Engineer: The target is a bacterial prephenate dehydrogenase, possibly just one domain of it: MHDSVIDRLNDTLKELYHQAIDADKKLAALRAKGQAKFSAVLREDSDFITHADHFMPYVAELAEELELLSSSSEAEYQALLTRMVHKIQLLATTLGQFMRLD
The starting antibody Fv, numbered sequentially along each chain, is: VH: EVQLVQSGAEVKEPGSSVKVSCKASGGSLSDYAFSWVRQAPGQGLEWMGVIIPIRGTTNYAQKFQGRVTITADESTTTVYMELSSLRSDDTALYYCARQDYLGGIQFAFFVPFDPWGQGTLVTVSS VL: AIRMTQSPSSLSASVGDRVTITCRASQSIKNDLNWYQQKPGKAPKVLIYGAKYLQSGVPSRFSGSGSGTDFTLTISRLQPEDFATYYCQQTRKLPLSFGGGTKVEIK

Here is the predicted structure of the unmutated complex.
């Protein structure tokens, strides 16, 4: 019924999963040198419930929301999808910016 | 480091059942999905099914539907596979394998199997 | 179910050789393919996930390529510890399925 949208989101989350693995390795290396002391990688005013000091928990929140989206009523689908898309864009942007830092 | 430790080898009569255990050395099953994969002597790998313990959901390959039951016990951090109505062609090495579970059933399957248990040989003889 | 065809079924190679193993899916699986190595008497070990991403701790001589239906695992300079059987696995749709395996033997 919304299978093509769900499939595309799933593919996007797989890419974010890989990016989060690399980003979290970089974070761990920085922390071993005392160079990354922040308690959360995204701002408090994001739509994420998660507030974590590495990226993978944010990917996990989105993966859970994808399941909710796939079983949502028609009334709730569009609002949930819109929120997920904004959260995905924020996470992807933040991951990209972080990985470009030297 | 997490290890999956499986129960020992079993010799079974045709028509009987076997239940293989897979104990995870981590503190909880709730962050993971567990698959069972078998390998007949000299043959390749065959996926049997998966359990996602936090969801209480299972999915089985059609070939095994009705004969296989996968369960989990959080209190002992152990996953089980029971195969009933055993036949001689069920003789195989049975592996459990773990995947990170990230909160979505659709997402869980792309994550690779790591680690695997050591395997449990089940021999079905007349 | 998605059928995975792996070739060759076996090959002989010398240390230092470049080895190429192929895997073909019966329908598109985009990039949802993993590669595993299995040594005799041991459980499989993941090498590559998502067709091309190297699992942590796996030597860089292993690489994966391809998308859609045709995939390749390459070992750029074969080492003594690489003599094993290699399996591809599709992860696009349930039931999950493996290729038939490629045995790499010393010669």
How does it sit?

Analyst: Every structure here is computed, and the effect of each mutation is inferred from a modelled interface rather than measured. The Fv lies across target helices. In CDR-H3, heavy L102, F107, F110 and V111 gather around target Y17, while heavy R55 forms salt bridges with target E64 and E67. Light K30 and R92 pair with target D7 and D11, and light D32 with target K14. Light Y49 and Y53 meet target H18.

Engineer: What does heavy F110W do? That phenylalanine rests against target K14 and Y17.

Analyst: The mutant is a poorer predicted binder. Tryptophan keeps those partners, but heavy L102 loses target M56 and heavy F107 loses target Y17. The larger ring may displace its neighbors.

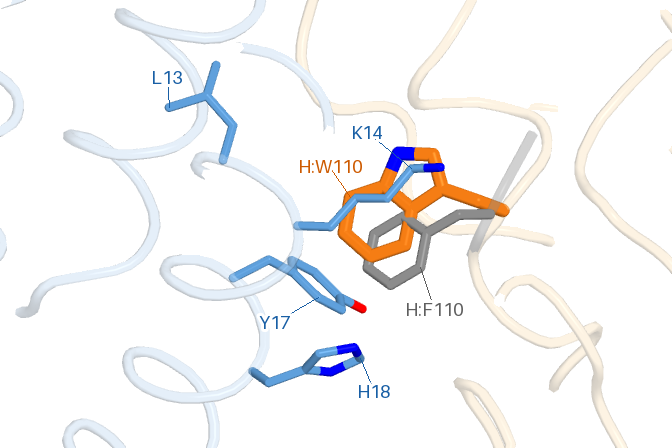
Heavy F110W near target K14, Y17 and H18, with the old side chain gray, the new one orange and target residues blue. Throughout, dashed lines are the polar contacts of just the one model drawn; the text follows the consensus of the predictions, so the two can differ.

Engineer: And heavy F107Y + light Y53F? Heavy F107 touches target L13, K14, Y17 and A63; light Y53 hydrogen-bonds to target E15 and lies against H18.

Analyst: This too is a poorer predicted binder, with no reliable placement on the target. Adding a hydroxyl in a largely nonpolar spot could hurt, as could removing one that makes a hydrogen bond, but the pair doesn't separate them.

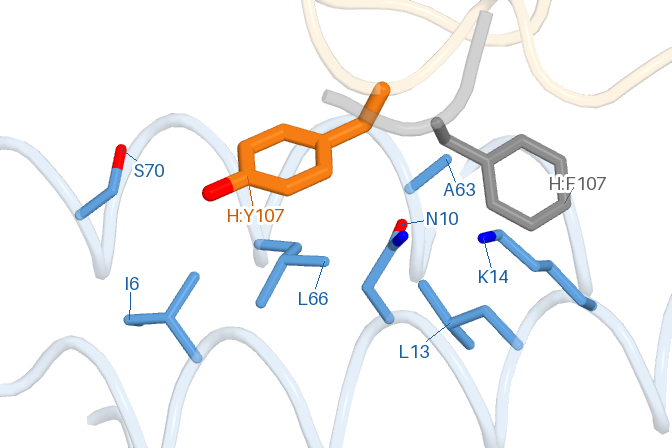
Heavy F107Y with target N10, L13, K14 and A63.

Engineer: What about heavy L102I+Q106N? The leucine sits on target Y17, M56 and A60, and the glutamine only grazes target I6 and N10.

Analyst: That gives a better predicted binder and becomes the running best. Isoleucine keeps the same partners, asparagine brushes target N10 and S70, and the backbone of heavy G104 gains a hydrogen bond to target E64. The loop may settle more comfortably, though this mutant alone credits neither mutation.

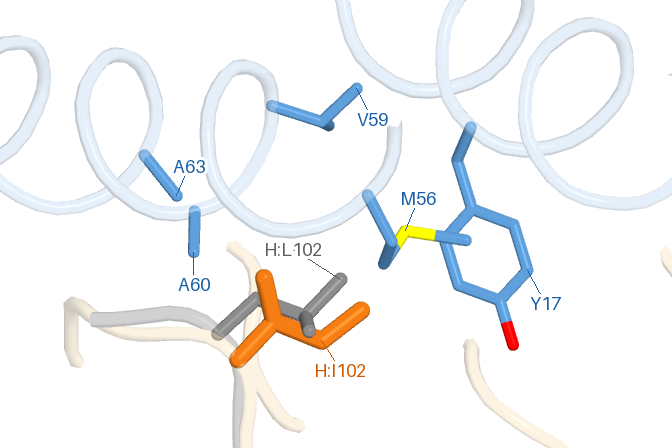
Heavy L102I with target Y17, M56, V59 and A60.

Engineer: Suppose we add heavy D100S + light D32E. Heavy D100 hardly reaches target Y17, and light D32 has its salt bridge to target K14.

Analyst: The result is a poorer predicted binder than the running best. Serine stays marginal. Glutamate keeps the bridge but lies near the like charge of target D11, and light K30 loses its bridge to target D7. The longer acid may upset this charge network, though the serine could also contribute.

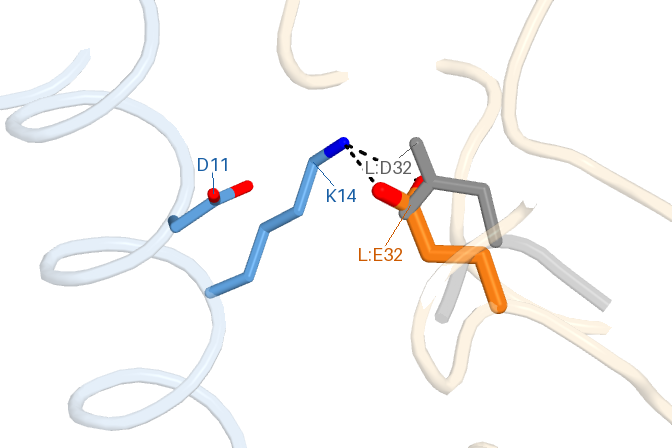
Light D32E with target D11 and K14.

Engineer: How does heavy I102F + light K30T fare? The isoleucine contacts target Y17, M56 and A60, and the lysine pairs with target D7 and D11.

Analyst: It is a poorer predicted binder. Phenylalanine reaches the same patch, but threonine scarcely meets target D11, and the hydrogen bond from heavy G104 disappears. Losing the lysine's charge is a plausible cause, with the ring's bulk another.

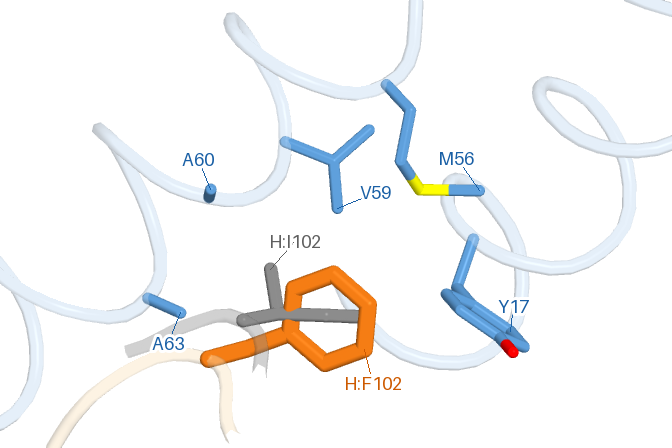
Heavy I102F with target Y17, M56, V59 and A60.

Engineer: Take heavy G103H+F110W. The glycine just skims target A63 and E64, while the phenylalanine lies on target K14 and Y17.

Analyst: Here we get a much poorer predicted binder, without a dependable pose. Tryptophan alone cost less in the starting design, which casts suspicion on the histidine.

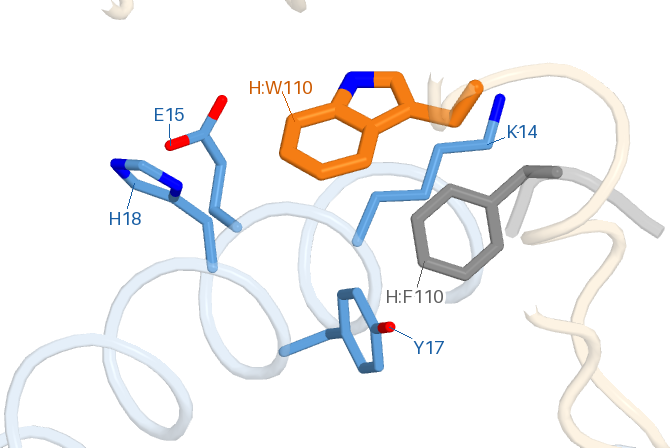
Heavy F110W with target K14, E15, Y17 and H18.

Engineer: And heavy R55K+G103H? In the running best, that arginine forms a salt bridge with target E67, and the glycine is still by target A63 and E64.

Analyst: Again the mutant is a much poorer predicted binder, and its placement is uncertain. Histidine is common to both large drops, suggesting little room at heavy 103. The lysine can't be judged separately.

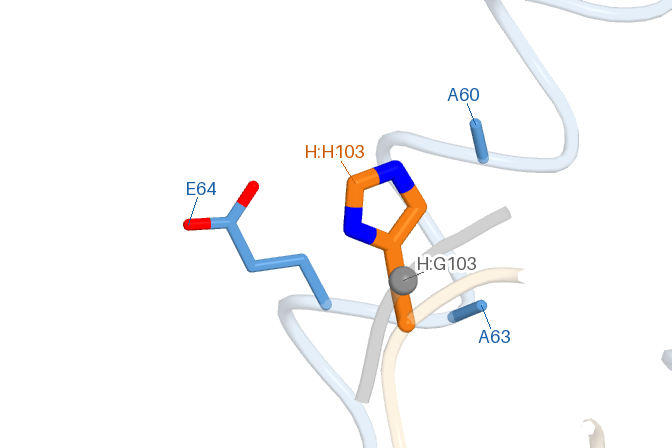
Heavy G103H with target A60, A63 and E64.

Engineer: What about heavy F110W alone on the running best, where the phenylalanine still meets target K14 and Y17?

Analyst: It makes a poorer predicted binder. Tryptophan keeps those partners, adds packing with target N10 and L13, and hydrogen-bonds to N10. The contacts don't explain the decline.

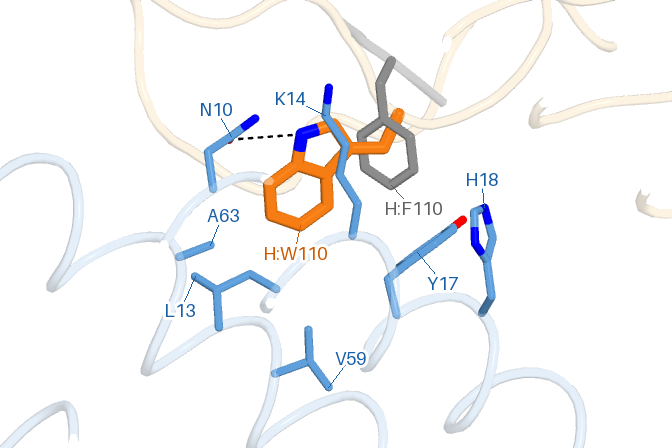
Heavy F110W with target N10, L13, K14 and Y17.

Engineer: Now light Y53W, in CDR-L2, replacing the tyrosine that hydrogen-bonds to target E15 and leans on H18?

Analyst: This mutant is a better predicted binder and takes over as the running best. Tryptophan spreads across target K14, E15 and H18, and heavy I105 gains packing against target E67. Broader coverage of the helix probably outweighs the lost hydrogen bond.

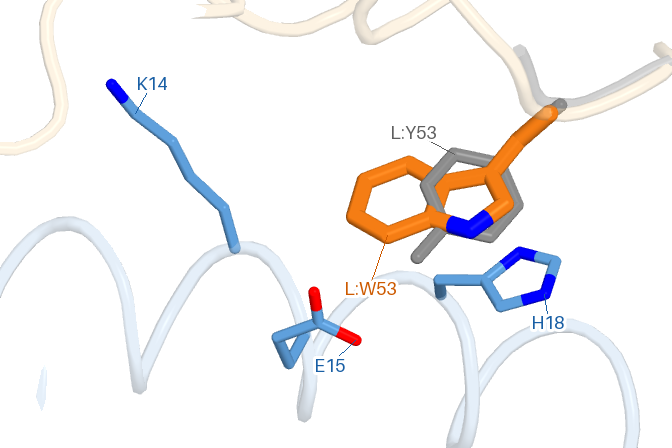
Light Y53W with target K14, E15 and H18.

Engineer: What if heavy I102L restores the original leucine? Isoleucine currently touches target Y17, M56 and A60.

Analyst: The reversal yields a poorer predicted binder. Leucine misses target M56, and heavy I105 loses its packing on target E67. The side chains are isomers, so isoleucine's shape seems to matter, at least in this background.

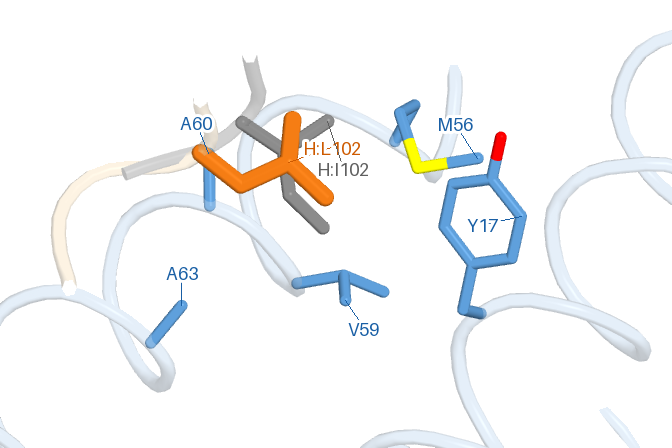
Heavy I102L with target Y17, M56, V59 and A60.

Engineer: Consider heavy G104L+F110D. The glycine's backbone hydrogen-bonds to target E64, and the phenylalanine covers target K14 and Y17.

Analyst: That is a much poorer predicted binder, with no trustworthy pose. Aspartate removes an aromatic ring and puts charge into the cluster around target Y17, while leucine may crowd the loop. Either could be responsible.

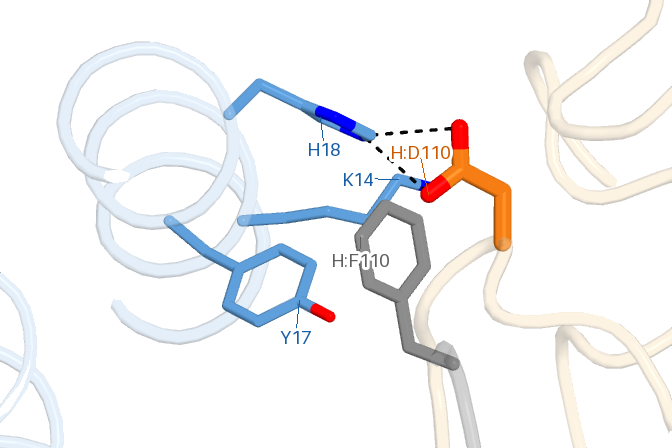
Heavy F110D with target K14, Y17 and H18.

Engineer: And heavy G104S+F110W, replacing those same residues, by target E64 and by target K14 and Y17?

Analyst: This pair gives a better predicted binder, the new running best. Serine nestles against target A63 and E67 in place of the glycine's hydrogen bond, and tryptophan stays on target K14 and Y17. Heavy I105 loses its packing on target E67, and heavy N106 a backbone hydrogen bond to target N10. Tryptophan was unfavorable alone, so perhaps serine supplies the gain, or it or light W53 helps the larger ring fit. No mutant tests serine alone.

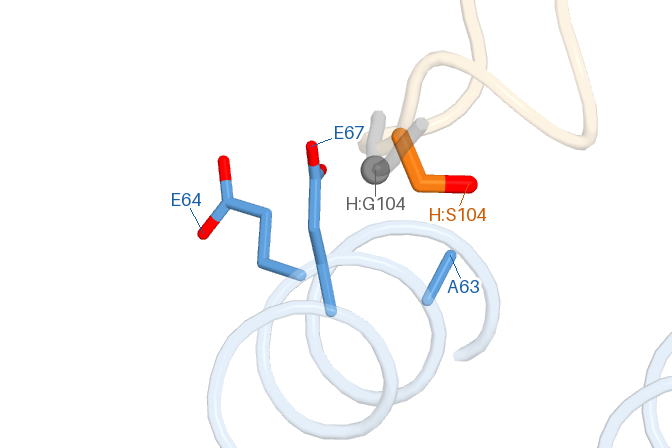
Heavy G104S with target A63, E64 and E67.

Engineer: What comes of heavy N106Q + light K52N? The old residues only brush target N10 and E15, respectively.

Analyst: It is an essentially equal predicted binder, so the running best stands. Glutamine grazes target N10 and E67, the light-chain asparagine has no consistent contact, and heavy D100 gains a hydrogen bond to target Y17. Both mutated positions look peripheral.

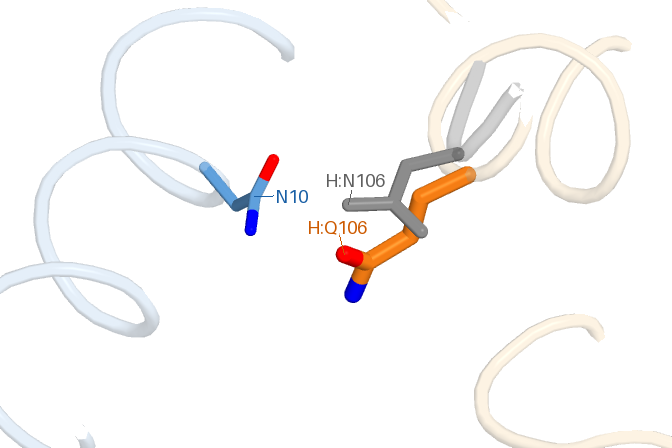
Heavy N106Q with target N10.

Engineer: How about heavy G103W + light K52H? The glycine now lies lightly against target A60, A63, E64 and E67, and the lysine against target E15.

Analyst: A much poorer predicted binder results. Tryptophan meets target A63, while histidine finds no lasting partner. Heavy I102 loses target M56, heavy S104 trades target A63 for a hydrogen bond to E67, and heavy F107 slides from target L13 toward I6 and L66. The bulky ring probably forces the loop out of position.

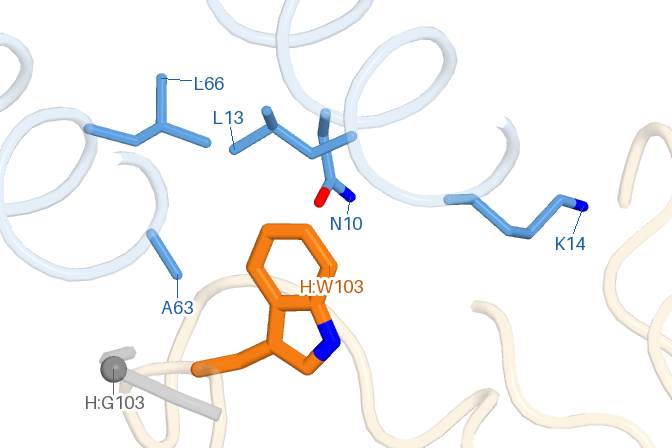
Heavy G103W with target L13, A63 and L66, the old binder laid onto the new pose.

Engineer: And heavy G103Q alone, at that same glycine beside target A60, A63, E64 and E67?

Analyst: It is also a much poorer predicted binder, lacking a convincing pose. This isolates the position: even a flexible side chain is costly. Glycine probably lets the loop approach the helix closely, or permits a backbone shape that other residues resist.

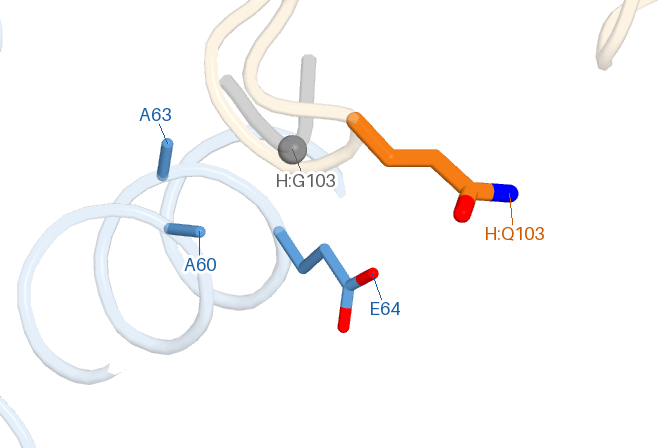
Heavy G103Q with target A60, A63 and E64, the variant laid onto the earlier design's pose.

Engineer: Which design comes out on top?

Analyst: The one carrying heavy L102I+G104S+Q106N+F110W and light Y53W. It is a much better predicted binder than the start, with a confidently modelled interface.
Its sequence is: VH: EVQLVQSGAEVKEPGSSVKVSCKASGGSLSDYAFSWVRQAPGQGLEWMGVIIPIRGTTNYAQKFQGRVTITADESTTTVYMELSSLRSDDTALYYCARQDYIGSINFAFWVPFDPWGQGTLVTVSS VL: AIRMTQSPSSLSASVGDRVTITCRASQSIKNDLNWYQQKPGKAPKVLIYGAKWLQSGVPSRFSGSGSGTDFTLTISRLQPEDFATYYCQQTRKLPLSFGGGTKVEIK

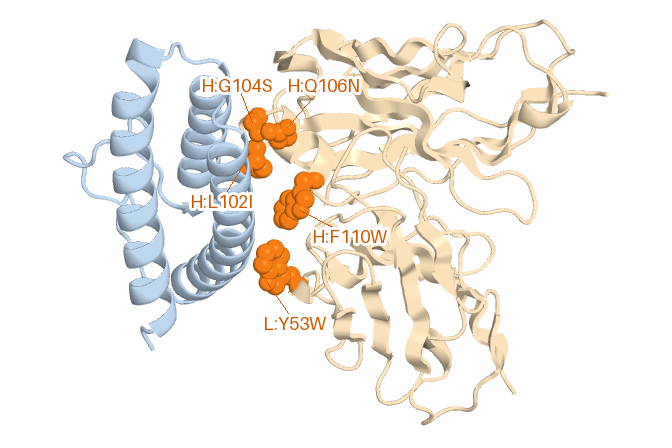
The whole final complex, with the target pale blue, the binder pale orange and the side chains that differ from the start as orange spheres.

Engineer: So what does this target want from a binder?

Analyst: The predictions favor a nonpolar cluster around target Y17: isoleucine at heavy 102 reaching target M56, V59 and A60, aromatic rings at heavy 107 and 110, and heavy V111 alongside. Tryptophan at heavy 110 is favored only in the design that also has heavy S104 and light W53. Target K14, E15 and H18 suit a broad ring at light 53, with light Y49 hydrogen-bonding to H18.

Complementary charges flank this core: heavy R55 for target E67, light K30 and R92 for the acidic patch at target D7 and D11, and light D32 for target K14. Heavy 106 and light 52 appear more tolerant.

Above all, the predictions favor keeping glycine at heavy 103. With less certainty, since these mutations came in pairs, they argue against bulk at heavy 104, an acid at heavy 110, a longer acid at light 32 and losing the charge at light 30.